# Mutations at the interface of a nanobody and a transcriptional regulator

The target was a transcriptional regulator, or possibly one domain of it. Its site comprised a helix bearing both hydrophobic and charged side chains, neighboring loops, and a short strand near the C terminus. All structures and binding effects described here came from computation, and none was measured.

Target sequence: MKNKAIEKAISIVGSQQLLAKRCGRSQPTVCDWLYGKNKVPVECVLRIVFATDGAVKAHEIRPDLPDLFPHPKGKSHAPDTQHTEVE

Starting nanobody: QVQLVESGGGLVQAGGSLRLSCAASGFTYPIYAMAWYRQAPGKQRELVAAIGDDGSTWYADFVKGRFTISRGNAKNTVYLQMNSLSVEDTAVYYCATLERLRGGRYAVYWGQGTQVTVSS

Modelled complex:
């Protein structure tokens, strides 16, 4: 049930509270991410990548958003000029 | 209608500099974040740099120290200052914006891209 990317991020940073501070969020918010109650907001994804010195990758945190956070070995086409909506 | 107009690409010699611009207009809600992506032919698109509405920035590992992302005074234009360019930086560069919608959702808009070509 735990989010593996967030569990790894907490382990690297040291605690849920420290990760929350690095993201400008509360510890309960990080707990919600850890247990899959909420998705990590787009604005926090890169903060987590930075906080872990790149050990946790953006595509691992939000694999549902490959256009914004492509997998390094994935394949993609040029972006569609139509907008998309995401959580 | 939301429009993203990219400019500033072109041909430059290795070691040179370019400044990319992206002007966003027509949004209904505040633009939360703006970013630059790049894609070389046959390669995966990759995030280059991003900037939030609070001024916080993020850069891909391959960029550190060479590129600087910034927003204009009105926060509807984003720039990418690219210094010390090399052939590996050759790609189409895309501007992306995140408009913060109601209900915790975002609209993601993409520009049509501007070509950056670095010659040796």
């Amino acid at each position: 049930m735990k989010n593996k990317a967030i569990e790894k991020a907490i382990s690297i940073v040291g605690s849920q509270q420290l990760l929350a501070k690095r993201c400008g969020r509360s510890q309960p918010t990080v707990c919600d991410w850890l247990y899959g109650k909420n998705k990590v907001p787009v604005e926090c994804v890169l903060r987590i990548v930075f906080a872990t010195d790149g050990a946790v990758k953006a595509h691992e945190i939000r694999p549902d958003l490959p256009d914004l956070f492509p997998h390094p070995k994935g394949k993609s086409h040029a972006p569609d000029t139509q907008h998309t909506e995401v959580e | 209608q939301v429009q993203l107009v990219e400019s500033g690409g072109g041909l430059v010699q290795a070691g040179g500099s370019l400044r990319l611009s992206c002007a966003a207009s027509g949004f209904t809600y505040p633009i939360y974040a703006m970013a630059w992506y790049r894609q070389a032919p046959g390669k995966q698109r990759e995030l280059v740099a991003a900037i939030g509405d609070d001024g916080s920035t993020w850069y891909a590992d391959f960029v550190k120290g060479r590129f600087t992302i910034s927003r204009g005074n009105a926060k509807n234009t984003v720039y990418l200052q690219m210094n010390s360019l090399s052939v590996e930086d050759t790609a189409v560069y895309y501007c992306a914006t995140l408009e913060r919608l109601r209900g915790g959702r975002y609209a993601v808009y993409w520009g049509q891209g501007t070509q950056v070509t670095v010659s040796s």

Residues are numbered sequentially along each chain, not by an antibody scheme. In the starting model, the binder's CDR1 and CDR2 loops met the target helix, while CDR3 reached the helix and paired with the target strand. Binder framework residues, including Tyr37, Gln44, Arg45 and Trp110, engaged the target loop from Asp67 to Pro79. Each trial was built on and compared with the best design so far, called the reference.

## CDR2 and CDR3 across the helix and strand

Trial 1 introduced W58Y+A107S+V108A. Binder Trp58 had rested on target Leu46, Ala107 had grazed the target strand, and Val108 had packed against target Leu68 while sharing a backbone hydrogen bond with target Thr84. The combination was computed to be unfavorable. Tyr58 met target Val49, Ser107 found no stable partner, and Ala108 lost the backbone bond and most of the Leu68 contact. Framework contacts with target Lys75 and Ser76 were also lost. Weaker anchoring at position 108 was a plausible cause, though not an isolated one.

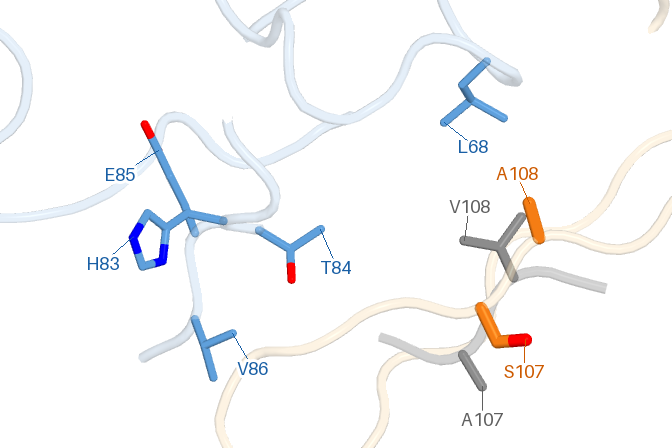
Binder mutations V108A+A107S near target Leu68 and His83 to Val86, with old side chains in gray, new ones in orange and target residues in blue. Here and below, any dashes link polar atoms that lie close in one sampled model; the description keeps to bonds found in a majority of the models.

Trial 2, S56L+A107S+V108A, repeated the two CDR3 mutations and replaced binder Ser56, which had only brushed target Arg47. The result was computed to be unfavorable. No reliable binding pose emerged, so contacts could not explain it, although the shared A107S+V108A pair came under suspicion.

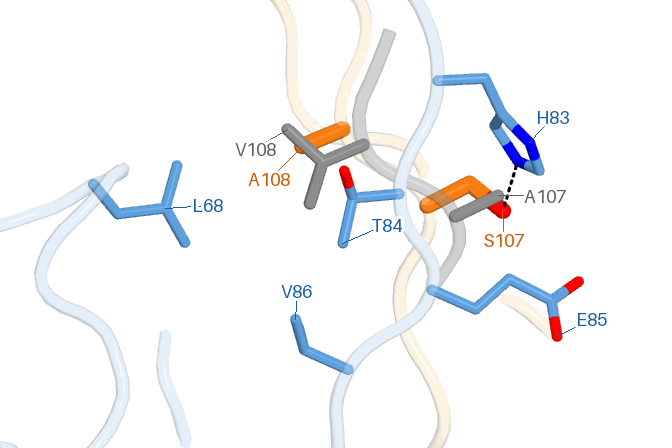
Binder mutations V108A+A107S with target Leu68, His83, Thr84, Glu85 and Val86.

In trial 3, Y32N+D54V+Y106N replaced binder Tyr32, which lay against target Glu43; Asp54, which formed a salt bridge with target Arg47; and Tyr106, which hydrogen-bonded to Glu43 and contacted target Val86 and Glu87. This set was computed to be strongly unfavorable, and the binder could not be placed with confidence. Removing two aromatic rings and a charge pair together probably took away too much of the interface.

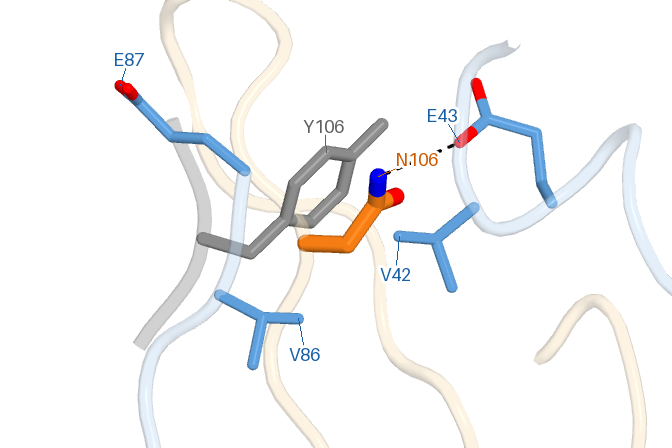
Binder mutation Y106N beside target Val42, Glu43, Val86 and Glu87.

Trial 4 combined G52L+W58Y+A107S. Binder Gly52 had made no lasting contact, Trp58 had covered target Leu46, and Ala107 had skimmed the strand. The mutations were computed to be favorable, and all three entered the reference. Leu52 lightly touched target Glu43 and Arg47, Tyr58 retained Leu46, and Ser107 hydrogen-bonded to target His83. Binder Trp110 gained a backbone bond with target Gln82, though some framework contact with target Lys75 and Ser76 was lost. The contrast with trial 1 suggested that keeping Val108, adding Leu52, or both had mattered.

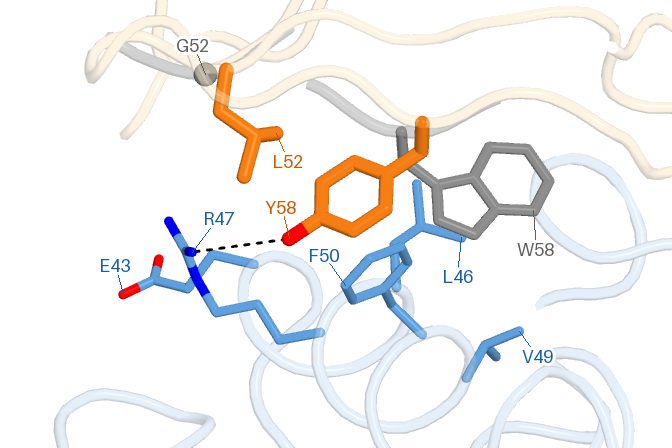
Binder mutations W58Y+G52L facing target Glu43, Leu46, Arg47, Val49 and Phe50.

## CDR3 and the target's glutamates

Trial 5 tested Y106M. In the reference, binder Tyr106 packed against target Val42, Glu43 and Glu87, hydrogen-bonded to Glu43, and paired its backbone with target Val86. The mutation was computed to be neutral and was not retained. Met106 preserved the Val42 and Glu43 packing and the backbone bond, while binder Leu98 lost contact with Val42. The hydrogen bond to Glu43 thus appeared dispensable when a large nonpolar side chain filled the space.

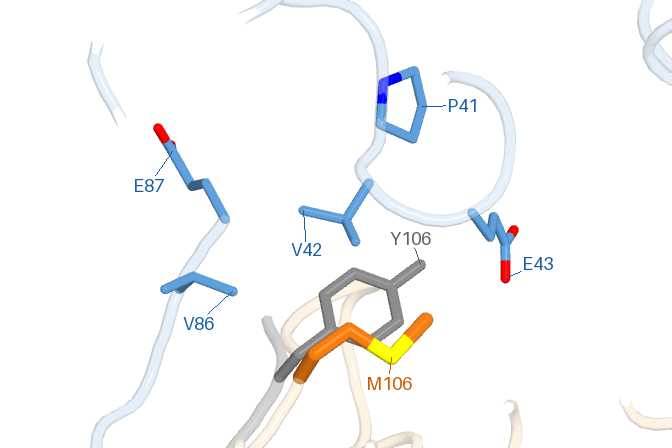
Binder mutation Y106M among target Pro41, Val42, Glu43, Val86 and Glu87.

Y109F, in trial 6, removed the hydroxyl from binder Tyr109, which lay against target His83. Predicted binding was essentially unchanged, and the reference stood. Phe109 made the same contact, suggesting that the hydroxyl contributed little.

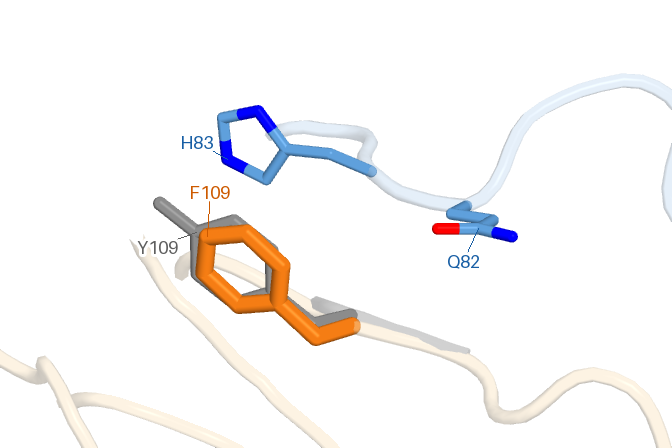
Binder mutation Y109F next to target Gln82 and His83.

Trial 7 used L101V to shorten binder Leu101, which touched target Glu85. The effect was computed to be negligible, so leucine stayed. Val101 had no persistent target contact, while binder Gln39 regained a hydrogen bond to target Ser76. Either the Glu85 packing was worth little or the framework bond offset its loss.

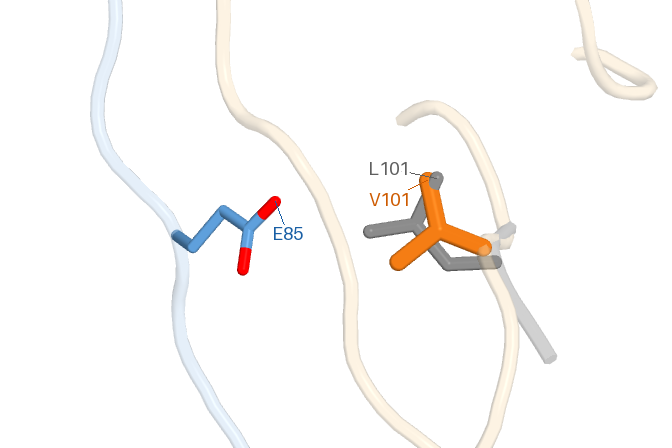
Binder mutation L101V near target Glu85.

Trial 8 applied Y58H+R105N+Y109R. Binder Tyr58 had contacted target Leu46, Arg105 had formed a salt bridge with target Glu85, and Tyr109 had leaned on target His83. Together the mutations were computed to be unfavorable. His58 touched target Leu46, Arg47 and Phe50, Asn105 met target Val86, and Arg109 stayed on His83. The lost salt bridge may have outweighed the new packing, but the more polar residues at 58 and 109 could also have contributed.

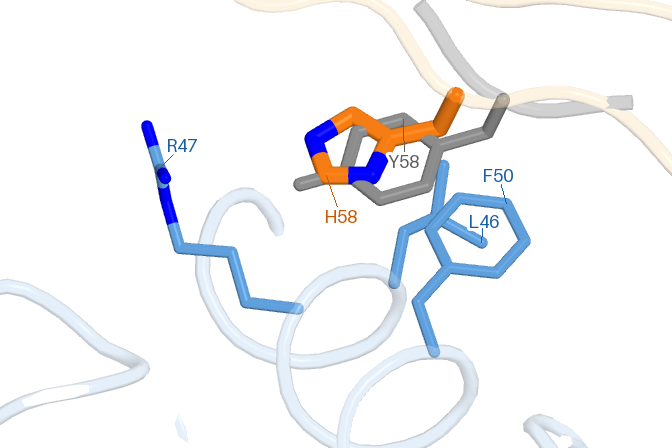
Binder mutation Y58H with target Leu46, Arg47 and Phe50.

In trial 9, R100K exchanged binder Arg100, a salt-bridge partner of target Glu43, for another basic residue. The exchange was computed to be neutral and was not adopted. Lys100 formed the same bridge, so positive charge seemed more relevant than the shape of the group carrying it.

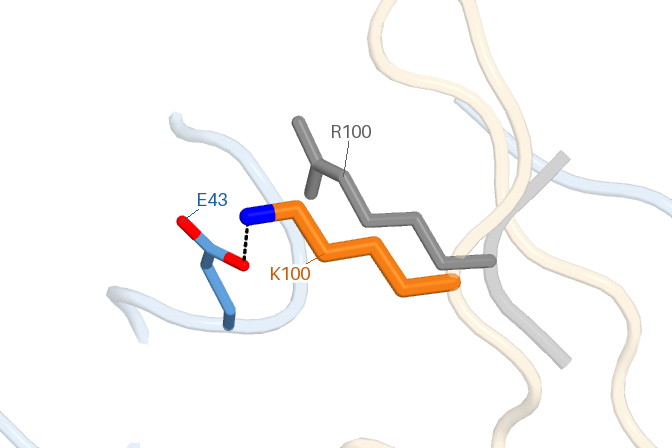
Binder mutation R100K opposite target Glu43.

Trial 10 introduced Y58F+R105W+V108Q. Binder Tyr58 had rested on target Leu46, Arg105 had paired with target Glu85, and Val108 had packed against target Leu68 and Val86 beside its backbone bond to target Thr84. The computed effect was strongly unfavorable, and no dependable pose was obtained. A polar glutamine would probably fit poorly between those hydrophobic residues, although the loss of charge at 105 was another possible cause.

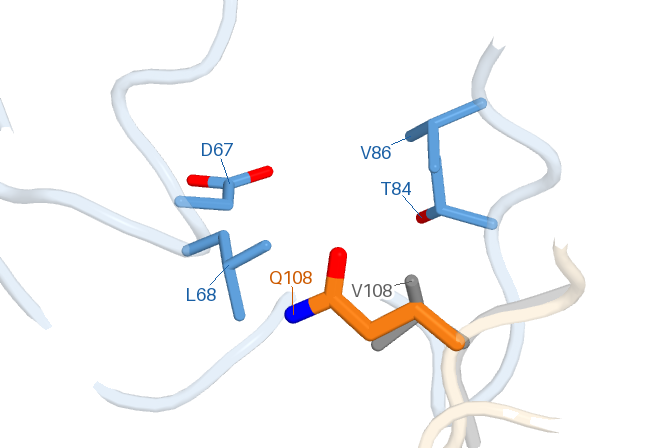
Binder mutation V108Q near target Asp67, Leu68, Thr84 and Val86.

Trial 11 made the single mutation Y106K, where the binder's tyrosine spanned target Val42, Glu43 and the end of the strand. It was computed to be strongly unfavorable. Lys106 formed a salt bridge with Glu43 and contacted target Val86, keeping the backbone bond, but no longer packed against Val42, Glu43 or Glu87. Because methionine had been tolerated, the likely explanation was that the bridge could not repay the lost packing on the helix and the cost of drawing a charge out of water.

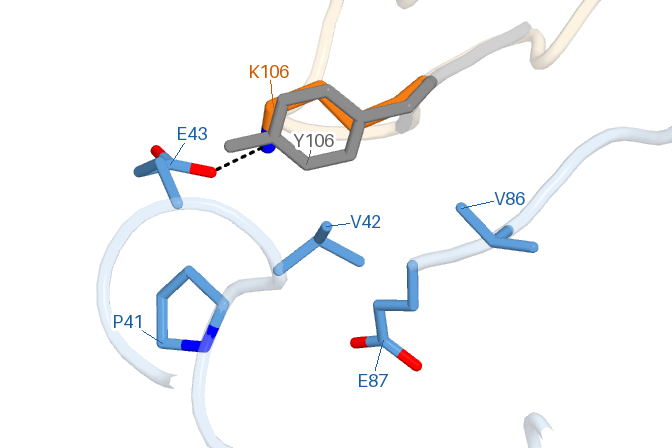
Binder mutation Y106K among target Pro41, Val42, Glu43, Val86 and Glu87.

## Around target Arg47 and His83

Trial 12 examined S56L alone, enlarging a binder serine that scarcely reached target Arg47. This mutation was computed to be favorable and was carried forward. Leu56 packed against target Arg47 and Phe50, probably covering nonpolar surface that serine had left exposed. The result also pointed away from S56L as the problem in trial 2, although the background differed.

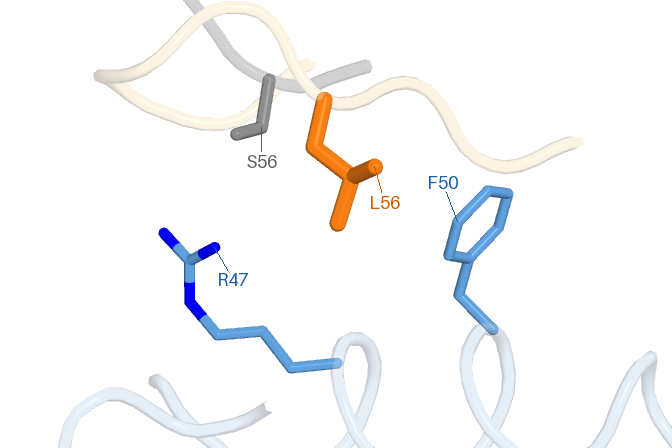
Binder mutation S56L beside target Arg47 and Phe50.

With S107N, trial 13 replaced the binder serine that hydrogen-bonded to target His83. No appreciable change was computed, and serine remained. Asn107 packed against His83 instead, binder Arg105 added packing with target Glu85, and binder Trp110 lost packing with target Gln82. These exchanges may have roughly balanced.

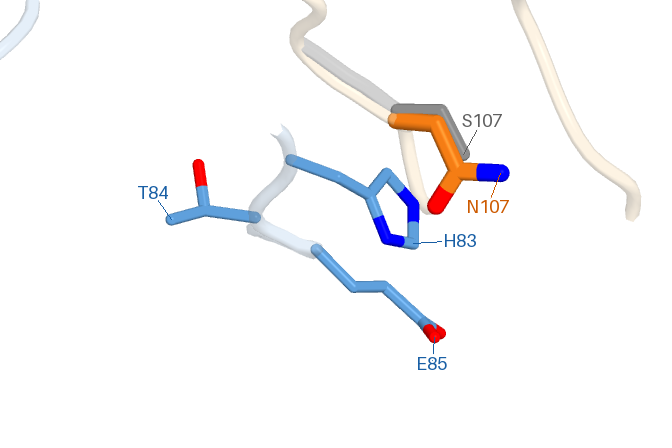
Binder mutation S107N along target His83, Thr84 and Glu85.

Trial 14 combined L56E+R100L+S107A. Binder Leu56 had covered target Arg47 and Phe50, Arg100 had paired with target Glu43, and Ser107 had bonded to target His83. The set was computed to be strongly unfavorable. Glu56 gained a salt bridge with Arg47 but gave up Phe50, Leu100 had no stable partner, and Ala107 only grazed the strand. Binder Trp110 also lost its backbone bond and packing with target Gln82. Simultaneous losses on helix and strand probably outweighed the new bridge.

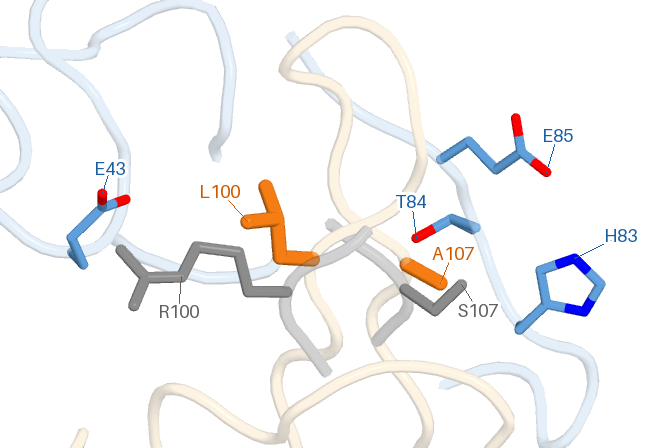
Binder mutations S107A+R100L with target Glu43, His83, Thr84 and Glu85.

Trial 15 tested D53M+L101I+Y106H. In this reference, binder Asp53 formed a salt bridge with target Arg47, Leu101 touched target Glu85, and Tyr106 contacted target Val42, Glu43, Val86 and Glu87. An unfavorable effect was computed. Met53 made no lasting contact, whereas Ile101 retained Glu85. His106 kept the helix packing and backbone bond but lost Glu87 and the hydrogen bond to Glu43. Since Met106 had shed the same contacts without penalty, the missing Asp53 bridge or histidine's polarity seemed likelier causes.

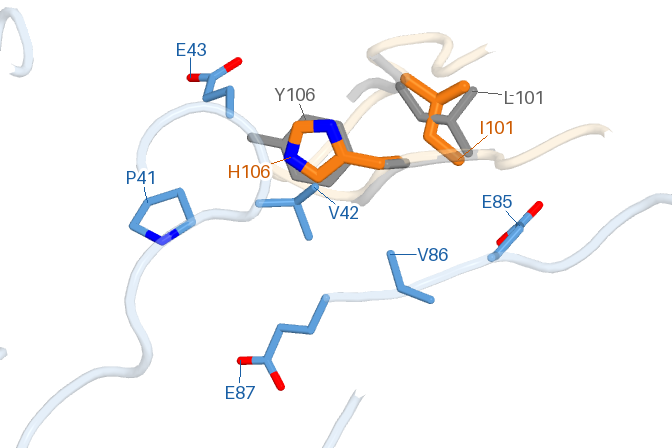
Binder mutations Y106H+L101I near target Val42, Glu43 and Glu85 to Glu87.

## The surroundings of target Glu43

Trial 16 repeated R100K with Leu56 now present and binder Arg100 still paired with target Glu43. The mutation was again computed to be neutral, and arginine was kept. Lys100 maintained the bridge, while binder Gln44 lost contact with target Gly74 at no evident cost. Either basic residue appeared to serve.

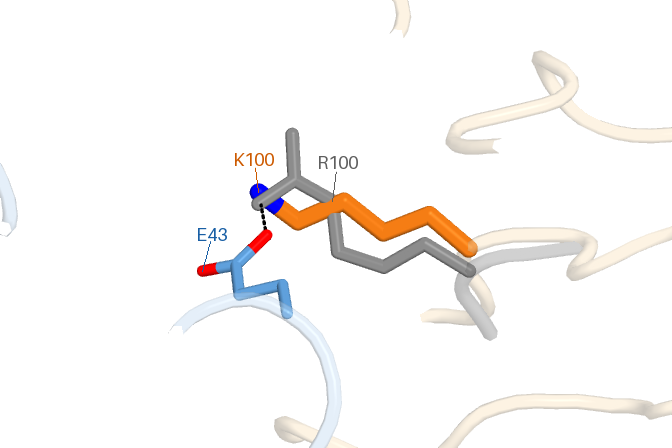
Binder mutation R100K beside target Glu43.

Trial 17 introduced Y32L in CDR1, where binder Tyr32 rested against target Glu43. The replacement was computed to be favorable and joined the reference. Leu32 packed against the same glutamate, and binder Trp110 gained contact with target Leu68. The smaller side chain may have let the binder seat more closely, but the local contacts alone did not explain the gain.

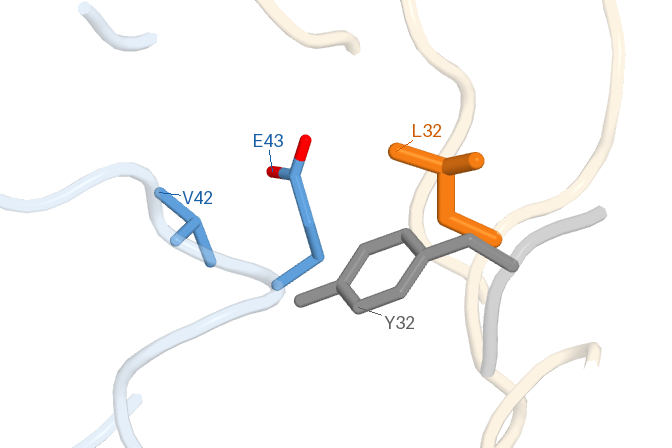
Binder mutation Y32L next to target Val42 and Glu43.

In trial 18, Y106D replaced the binder tyrosine that packed against target Val42, Glu43, Val86 and Glu87. The mutation was computed to be unfavorable. Asp106 kept the backbone bond to Val86 but lost the packing and placed a negative charge near Glu43. Binder Leu32 also lost its packing with Glu43, as did binder Trp110 with target Asp67. Repulsion probably contributed, though the lysine result suggested that either charge was a poor substitute for nonpolar bulk.

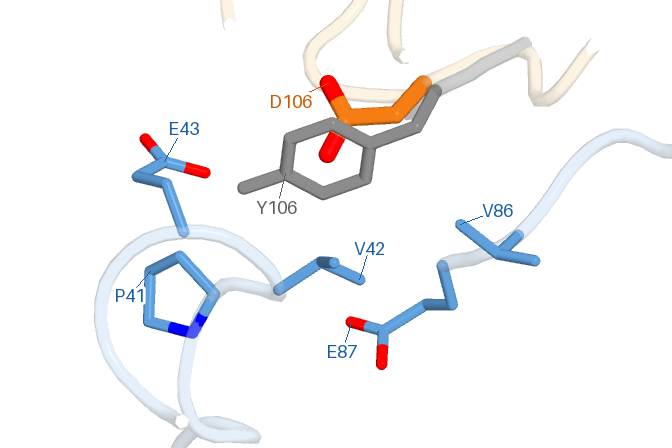
Binder mutation Y106D among target Pro41, Val42, Glu43, Val86 and Glu87.

## The interface as a whole

The best design came from trial 17 and carried Y32L+G52L+S56L+W58Y+A107S. Its binding was computed to be far more favorable than that of the starting nanobody, and its interface was modelled with confidence.

Final nanobody: QVQLVESGGGLVQAGGSLRLSCAASGFTYPILAMAWYRQAPGKQRELVAAILDDGLTYYADFVKGRFTISRGNAKNTVYLQMNSLSVEDTAVYYCATLERLRGGRYSVYWGQGTQVTVSS

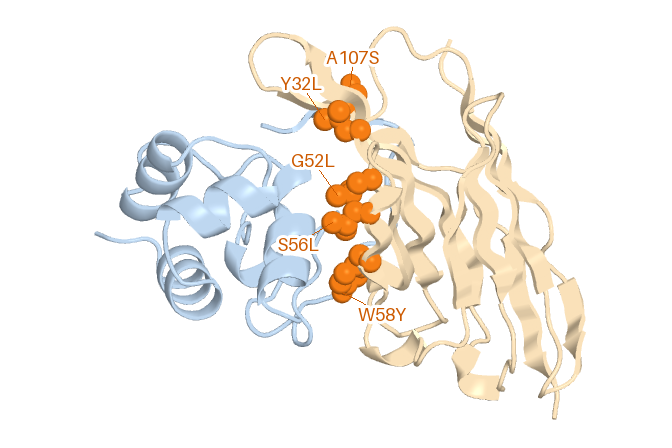
The final complex, with the target in pale blue, the binder in pale orange and side chains that differ from the start as orange spheres.

On the target helix, the predictions favored hydrophobic packing bordered by complementary charges. Binder Leu32 against target Glu43 and binder Leu56 against target Phe50 were each supported by a single mutation. Binder Leu52 on target Arg47, and Tyr58 on target Leu46 and Val49, were supported only as part of a group. The best model paired binder Asp53 and Asp54 with Arg47 and binder Arg100 with Glu43, although Arg100 also lay near the like charge of target Arg25. Lysine served about equally at position 100.

Along the target strand, the predictions favored backbone pairing through binder positions 106, 108 and 110, with a large, uncharged residue such as tyrosine or methionine at 106. Combined mutations suggested keeping binder Val108 against target Leu68 and binder Arg105 opposite target Glu85. Binder position 107 accepted serine or asparagine, 109 tyrosine or phenylalanine, and 101 leucine or valine. Framework residues Tyr37, Gln44, Arg45 and Trp110 held the target loop in the models but were never varied.

The predictions argued against either charge at binder position 106 and, less directly, against a smaller or polar residue at 108 or the removal of existing salt bridges. Designs that gained a salt bridge while giving up hydrophobic packing were computed to bind much less well.